The target is the Stress responsive A/B Barrel Domain from Proteinivoraceae.

Target sequence: MIKHVVMFKLEEPTEENLKGAKELILAMFGKIEGLNSLEVGINVVESPRAYDLVLISTHENLEALKNYATHPVHLPVVEHMRKICKSIVSVDFEIE

Starting binder sequence: SRLRRAHQRKLPRIKNFLDFAAAFKEITDDYMVLINARKRELREAAGASPGERRAILREKRELERDMLETEMEALRAAGRAQREKARRAAGQQ

Predicted complex (target, then binder):
């Protein structure tokens, strides 16, 4: 199984923008085959290294992760996050 | 499509990114009902001709395209609302 972790730093990390992004990302769940779990967290600890929001998902395998990346349900979410973020970083790694 | 037009009529209601998230969910929920029906139909057509299976797959892909285009329209509506909000704030300066 693959774990996908994405951290977002917003240009304007207002409560409204963070809640909107969280609700938008979570709306994908249950609609993409091979997406096994999805979690979104809003940062509560301020620091120079801190990002604003994290997406954590698990995917059946690398093929499922690829399918997720190009899925029609995912594409508008990617476009929105790219527009509102000044930085997006990620790690994809194997788990059990 | 009738479903796409129904959602398009709601696009003027989008004033912020929370509204966009709600619109995205509504559009996706409605379209995924139809898309999942095509997926089920494709699974049940395992013994059908290749032409019949291709027709079902084509319908599924068209629904996915319509969903994406409708959701992108909603995203653009949110962007317009945000730009108008920013312009009004700047004009108050």
């Amino acid at each position: 199984m693959i774990k996908h972790v994405v951290m977002f730093k917003l240009e304007e990390p207002t409560e409204e923008n963070l809640k909107g992004a969280k609700e938008l990302i979570l709306a994908m769940f249950g609609k993409i085959e091979g997406l096994n779990s999805l979690e979104v967290g809003i940062n509560v600890v301020e620091s120079p290294r801190a990002y604003d929001l994290v997406l954590i998902s698990t995917h059946e395998n690398l093929e499922a992760l690829k399918n997720y990346a190009t899925h029609p349900v995912h594409l508008p979410v990617v476009e929105h996050m790219r527009k509102i973020c000044k930085s997006i970083v990620s790690v994809d790694f194997e788990i059990e | 499509s009738r479903l796409r037009r129904a959602h398009q009529r709601k696009l003027p209601r989008i004033k912020n990114f929370l509204d966009f998230a709600a619109a995205f969910k509504e559009i996706t929920d409605d379209y995924m009902v139809l898309i999942n029906a095509r997926k089920r139909e494709l699974r049940e057509a395992a013994g059908a001709s290749p032409g019949e299976r291709r027709a079902i797959l084509r319908e599924k892909r068209e629904l996915e395209r319509d969903m994406l285009e409708t959701e992108m329209e909603a995203l653009r509506a949110a962007g317009r609302a945000q730009r108008e909000k920013a312009r009004r704030a700047a004009g108050q300066q």

Every structure and binding effect described here is computed rather than measured.

True or false: changing the binder's phenylalanine 24 to tyrosine makes it bind less tightly than the starting design.

Result: False; it is predicted to bind more tightly, and becomes the running best. The ring, on binder helix 2, still lies against the target's Leu24, Ala27, Pro76 and Val77. It loses target Met28 but hydrogen bonds to the backbone of Val73, which may explain the gain. Binder Lys39 also picks up a salt bridge to target Glu33.

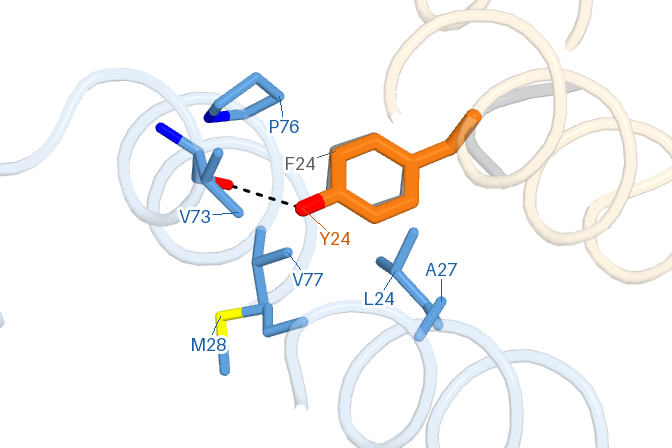
Phenylalanine 24 to tyrosine, with the old side chain gray, the new one orange, and target residues including Leu24, Met28 and Val73 blue. Each close-up shows one of several predicted models, with close polar atoms joined by dashes; the text follows the consensus of the predictions, so the two can differ.

Does the variant with asparagine 16 to glutamine and leucine 68 to lysine bind less well than the running best?

Result: Yes, far less well in the prediction, so both mutations are dropped. Binder Asn16, in a loop, touches target Glu16, while Leu68 on helix 3 meets target Leu75 and Pro76. The variant cannot be placed reliably. A charge facing those nonpolar residues could be costly, though either mutation may be responsible.

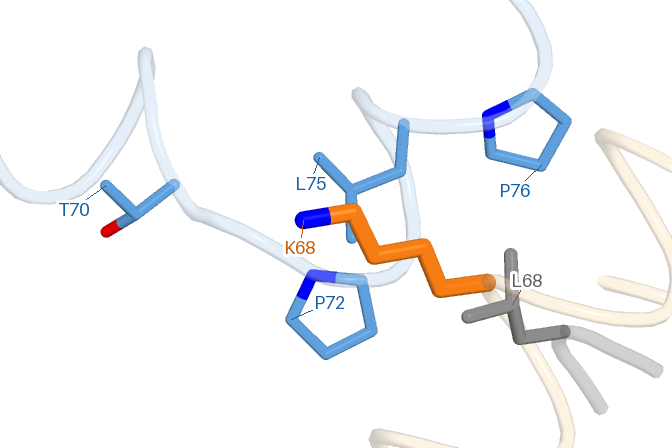
Leucine 68 to lysine, overlaid on the earlier design's pose beside target Pro72, Leu75 and Pro76.

Should we worry that alanine 21 to tyrosine and glutamate 71 to tyrosine might wreck binding?

Result: Yes, binding is predicted to worsen greatly, and neither is kept. Binder Tyr21 leaves target Glu23, reaches Gly20 and hydrogen bonds to His80; binder Tyr71 adds a hydrogen bond to the backbone of target Pro72. Yet binder residues 16 to 18 lose contacts with target Glu16, Ile84 and Lys19. Perhaps the added bulk levers that end of helix 2 away.

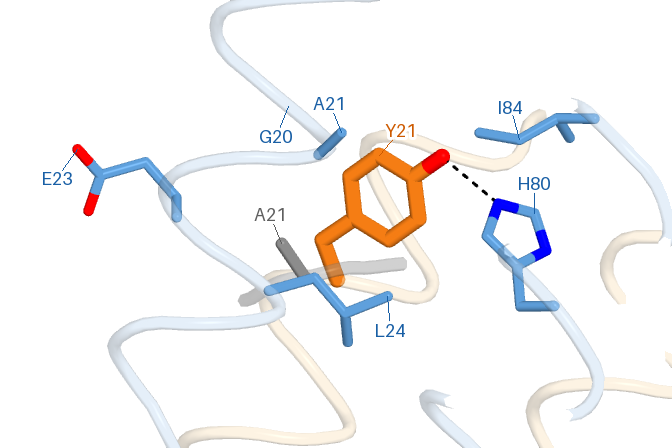
Alanine 21 to tyrosine, among target Gly20, Glu23, Leu24 and His80.

Do phenylalanine 17 to histidine and methionine 72 to tyrosine make this a better binder?

Result: No, a much worse one by prediction, and the running best stands. Binder Phe17 rests against target His80 and Ile84, and binder Met72 against target Pro76 and Glu79. With both replaced, no dependable arrangement emerges. A more polar ring at 17 or a stiffer side chain at 72 could each disturb the packing.

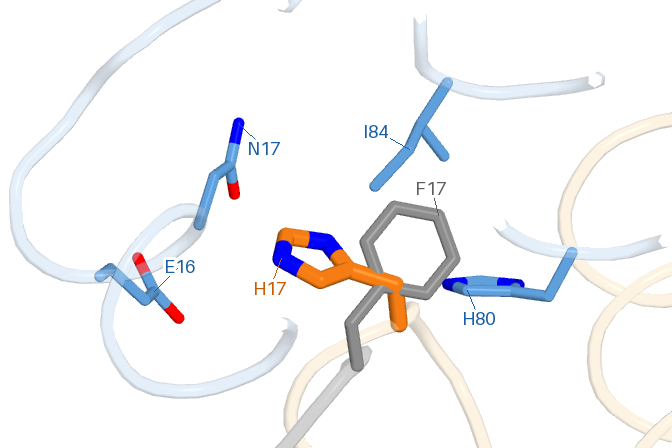
Phenylalanine 17 to histidine, near target Asn17, His80 and Ile84.

True or false: with asparagine 16 to threonine and leucine 63 to isoleucine, the binder holds less tightly than the running best.

Result: False; modelled binding is tighter, and both mutations carry forward. Binder Thr16 touches target Glu16 as asparagine does, and position 63 on helix 3 has no lasting target contact either way. Elsewhere, binder Phe17 reaches target Asn17 and binder Thr28 hydrogen bonds to target Lys31, while binder Thr28 and Met32 lose target Val73. The helices may settle differently, but we cannot credit either mutation alone.

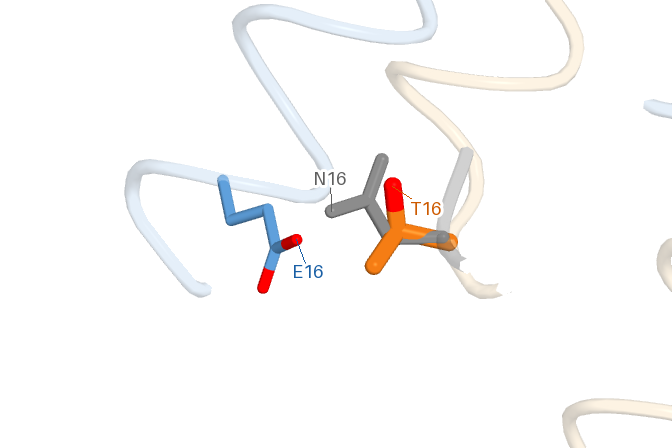
Asparagine 16 to threonine, beside target Glu16.

Does the binder do less well than the running best with phenylalanine 20 to histidine and methionine 67 to arginine?

Result: Yes, its computed binding is far poorer, and the pair is discarded. Binder Phe20 on helix 2 sits against target Leu24 and His80, and Met67 on helix 3 covers target Pro72 and Val73. The variant's placement is too uncertain to read contacts from. Both mutations bring polarity to largely hydrophobic surfaces, a plausible cause.

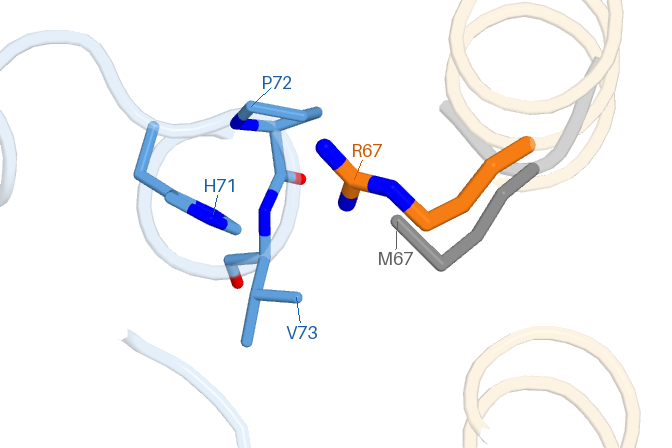
Methionine 67 to arginine, superimposed on the earlier design's pose near target His71, Pro72 and Val73.

Is there reason to fear that phenylalanine 17 to tyrosine might spoil binding?

Result: No, it seems to leave predicted binding alone, and Phe17 stays. The new ring keeps target His80 and Ile84 but loses Asn17, while binder Thr28 trades its hydrogen bond to target Lys31 for contact with Val73. The shared aromatic ring probably does the useful work.

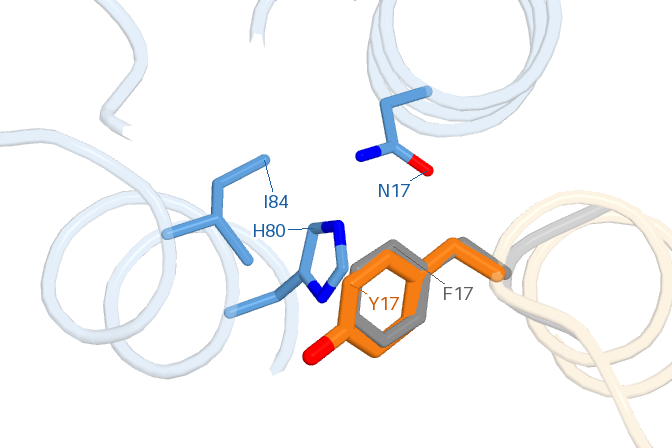
Phenylalanine 17 to tyrosine, with target Asn17, His80 and Ile84.

Do tyrosine 24 to phenylalanine and glutamate 71 to alanine improve this binder?

Result: Yes, they are predicted to, giving a new running best. Binder Phe24 gives up the hydrogen bond to target Val73 and regains Met28. Binder Ala71 touches target Pro76, as the glutamate does. Since tyrosine beats phenylalanine in the first step, removing a charge beside that nonpolar proline is the likelier benefit, although the background has changed and Ala71 is not tested alone.

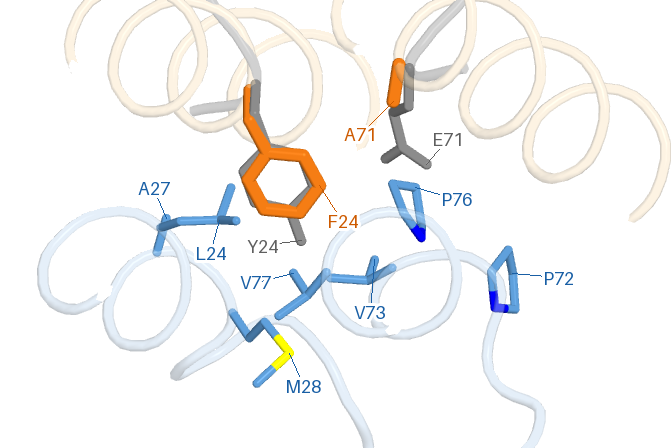
Tyrosine 24 to phenylalanine and glutamate 71 to alanine, among target Leu24, Met28, Val73 and Pro76.

True or false: phenylalanine 24 to methionine with methionine 32 to arginine loosens binding relative to the running best.

Result: True, predicted binding is looser, so neither is adopted. Binder Met24 retains target Leu24 and Pro76 but loses Ala27, Met28, Val73 and Val77. Binder Arg32 exchanges packing against target Lys31 for a hydrogen bond to the backbone of Gly30. A slender chain seems to fill this hydrophobic hollow less well than a ring, though the arginine may contribute.

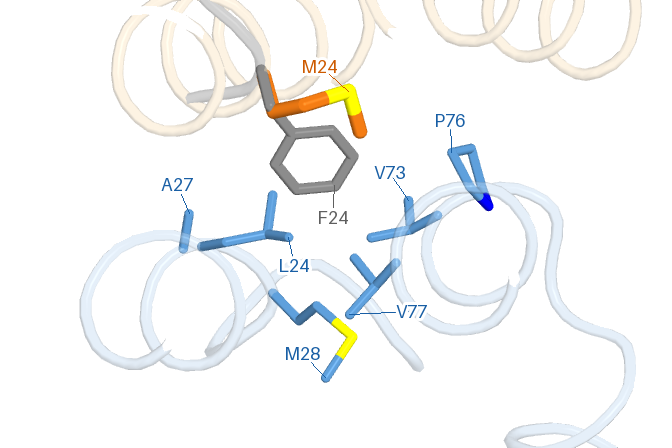
Phenylalanine 24 to methionine, with target Leu24, Ala27, Met28, Val73, Pro76 and Val77.

Does a variant carrying threonine 28 to valine and glutamate 64 to arginine bind less well than the running best?

Result: Yes, less well as modelled, and it is set aside. Valine is about threonine's size but lacks the hydroxyl, so binder position 28 loses its hydrogen bond to target Lys31, even as it gains Val73. Binder Arg64 still meets target Pro72, but binder Met67 no longer does. Either loss could matter.

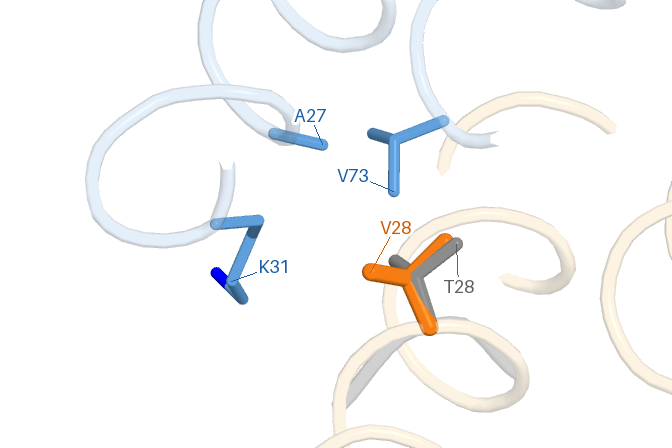
Threonine 28 to valine, near target Ala27, Lys31 and Val73.

Should we be concerned that threonine 16 to arginine and phenylalanine 17 to tyrosine might ruin binding?

Result: No, computed binding is about level, and the running best is unchanged. Binder Arg16 adds a salt bridge to target Glu16, and Tyr17 preserves the packing against target His80 and Ile84. A charge pair made from a loop may earn little because water competes for both partners.

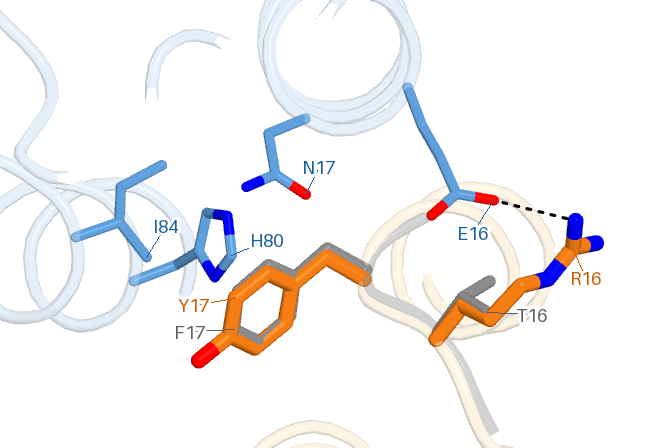
Threonine 16 to arginine and phenylalanine 17 to tyrosine, beside target Glu16, His80 and Ile84.

Do alanine 21 to isoleucine and lysine 25 to glutamine give us a better binder?

Result: No, the prediction is for a worse one, and we keep neither. Binder Ile21 loses target Glu23, and Gln25 only grazes target Ala27, against which the lysine rests. Binder residues 16 to 18 again shed contacts, as with tyrosine at 21. That repetition suggests crowding, without clearing the glutamine.

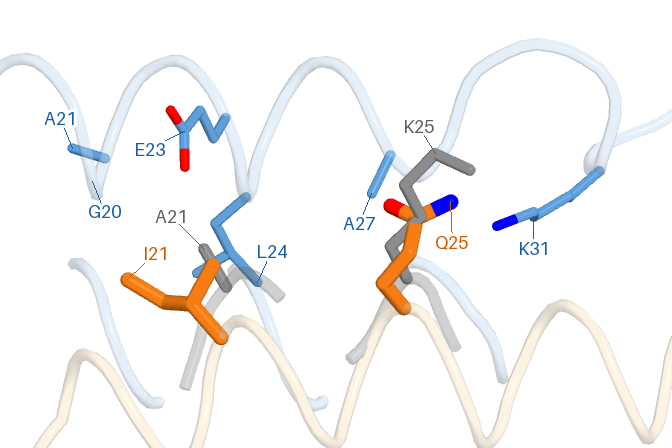
Alanine 21 to isoleucine and lysine 25 to glutamine, with target Gly20, Glu23, Leu24 and Ala27.

True or false: aspartate 29 to glutamate plus methionine 32 to tryptophan gives weaker binding than the running best.

Result: True, binding is expected to weaken, and both are left behind. On helix 2, binder Asp29 forms a salt bridge with target Lys31, whereas Glu29 hardly meets it. Binder Trp32 lies against that lysine, as methionine does. The bridge apparently depends on length as well as charge, though tryptophan's bulk may also cost something.

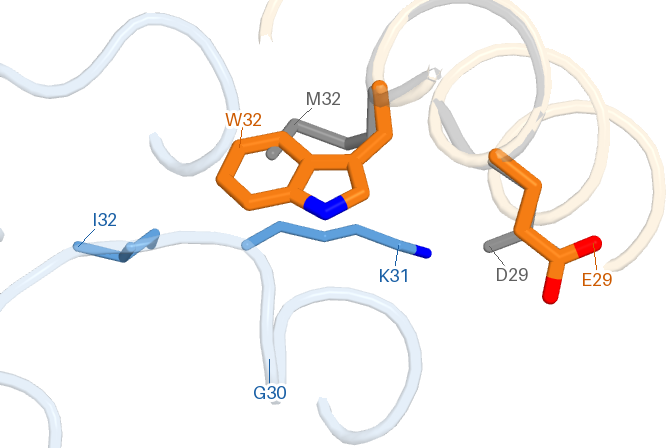
Aspartate 29 to glutamate and methionine 32 to tryptophan, near target Gly30, Lys31 and Ile32.

Does the leucine 68 to valine variant bind less well than the running best?

Result: No, about as well by prediction, and Leu68 remains. The shorter side chain leaves target Leu75 and Pro76 for Pro72. One nonpolar contact may simply substitute for another, suggesting some freedom in size here.

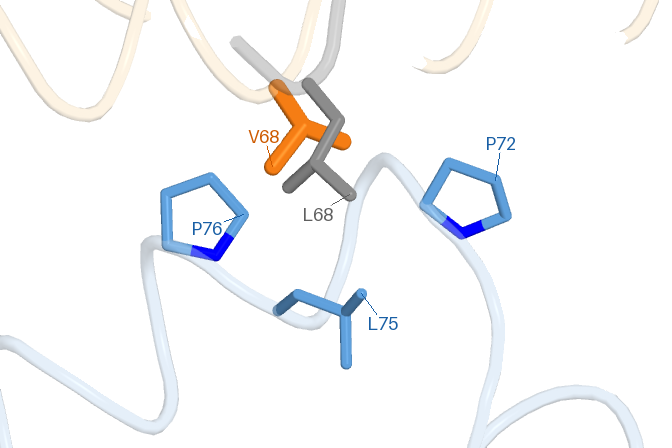
Leucine 68 to valine, beside target Pro72, Leu75 and Pro76.

Need we worry that lysine 39 to asparagine and glutamate 64 to tryptophan might undo binding?

Result: No, modelled binding is much the same, and the running best holds. Binder Asn39 loses the salt bridge to target Glu33, while Trp64 spreads from target Pro72 onto His71 and Val73. A loss and a gain may cancel, or both may be minor.

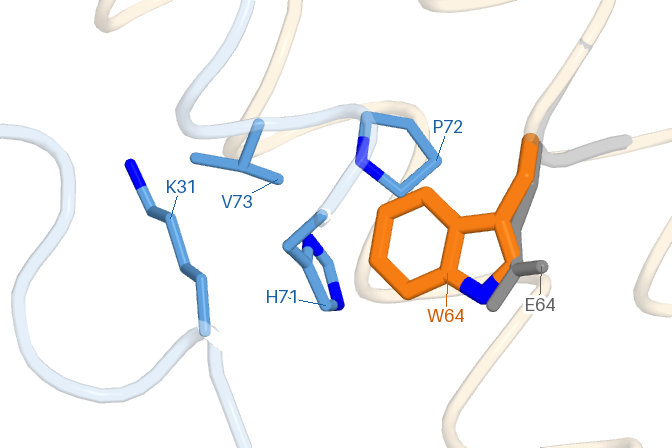
Glutamate 64 to tryptophan, with target His71, Pro72 and Val73.

Does alanine 21 to arginine make this a better binder?

Result: No, a worse one as computed, so Ala21 stays. The arginine leaves target Glu23 and hydrogen bonds to His80, but binder Thr16, Leu18 and Met67 lose target Glu16, Lys19 and Pro72, respectively. Binder Arg83 also comes near the like-charged target Lys83. This step isolates position 21, and supports the inference that a small residue lets helix 2 sit close.

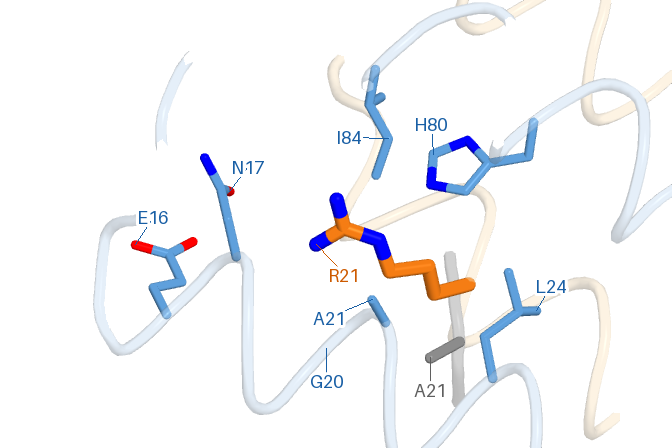
Alanine 21 to arginine, among target Gly20, Leu24 and His80.

True or false: phenylalanine 17 to tyrosine, made alone in the current running best, weakens binding.

Result: False; predicted binding is roughly equal, and the mutation is not retained. Either ring lies against target His80 and Ile84. Once again, the hydroxyl appears to be tolerated without adding anything.

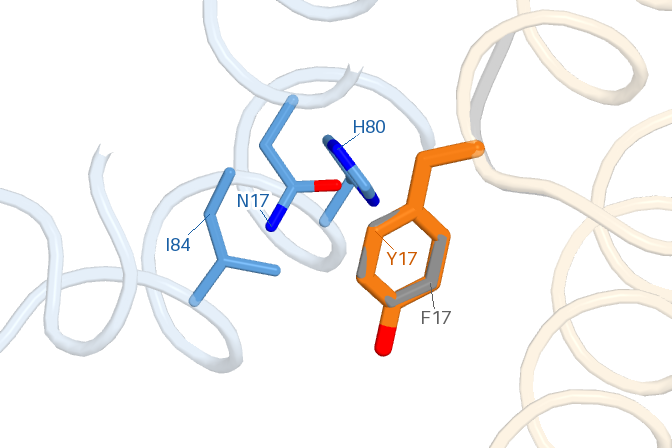
Phenylalanine 17 to tyrosine, next to target Asn17, His80 and Ile84.

Does the leucine 18 to arginine variant bind less well than the running best?

Result: No, it is expected to bind about as well, and Leu18 is kept. Near the start of helix 2, the leucine touches only target Lys19. Arginine adds target Glu16, Gly20 and a salt bridge to Glu23, but brings its positive charge close to Lys19. Attraction and repulsion may offset each other.

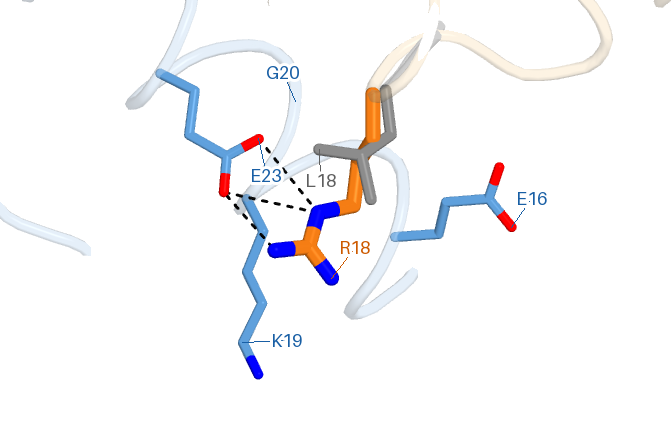
Leucine 18 to arginine, with target Glu16, Lys19, Gly20 and Glu23.

The best design overall comes from the eighth step and is predicted to bind far better than the start, with a confidently modelled interface. It carries asparagine 16 to threonine, leucine 63 to isoleucine and glutamate 71 to alanine.

Final binder sequence: SRLRRAHQRKLPRIKTFLDFAAAFKEITDDYMVLINARKRELREAAGASPGERRAILREKREIERDMLETAMEALRAAGRAQREKARRAAGQQ

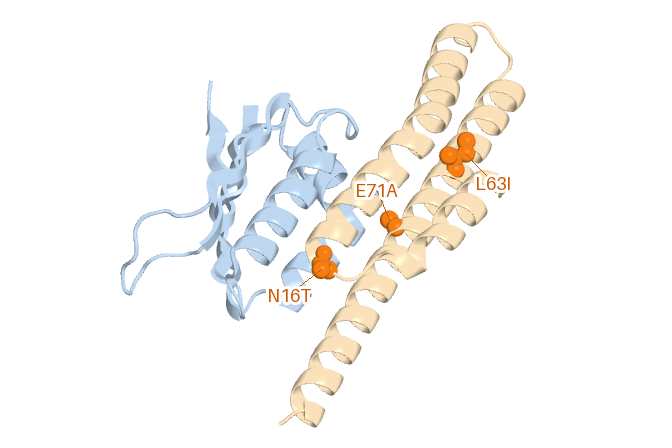
The whole final complex, with the target pale blue, the binder pale orange and side chains that differ from the start as orange spheres.

So what does this target want? The predictions favor an aromatic core on binder helix 2: phenylalanine or tyrosine at 24 among target Leu24, Ala27, Val73, Pro76 and Val77, either ring at 17 against target His80 and Ile84, and Phe20 against target Leu24 and His80. They favor a small alanine at 21, with Thr28 and Asp29 supplying a hydrogen bond and a salt bridge to target Lys31. On binder helix 3, they favor nonpolar residues at 67, 68, 71 and 72 around target Pro72 and Pro76.

They disfavor bulk at binder position 21 and, on the less certain evidence of paired mutations, histidine at 17 or 20, methionine at 24 and positive charge at 67 or 68. Extra salt bridges from positions 16 and 18 bring no clear predicted gain.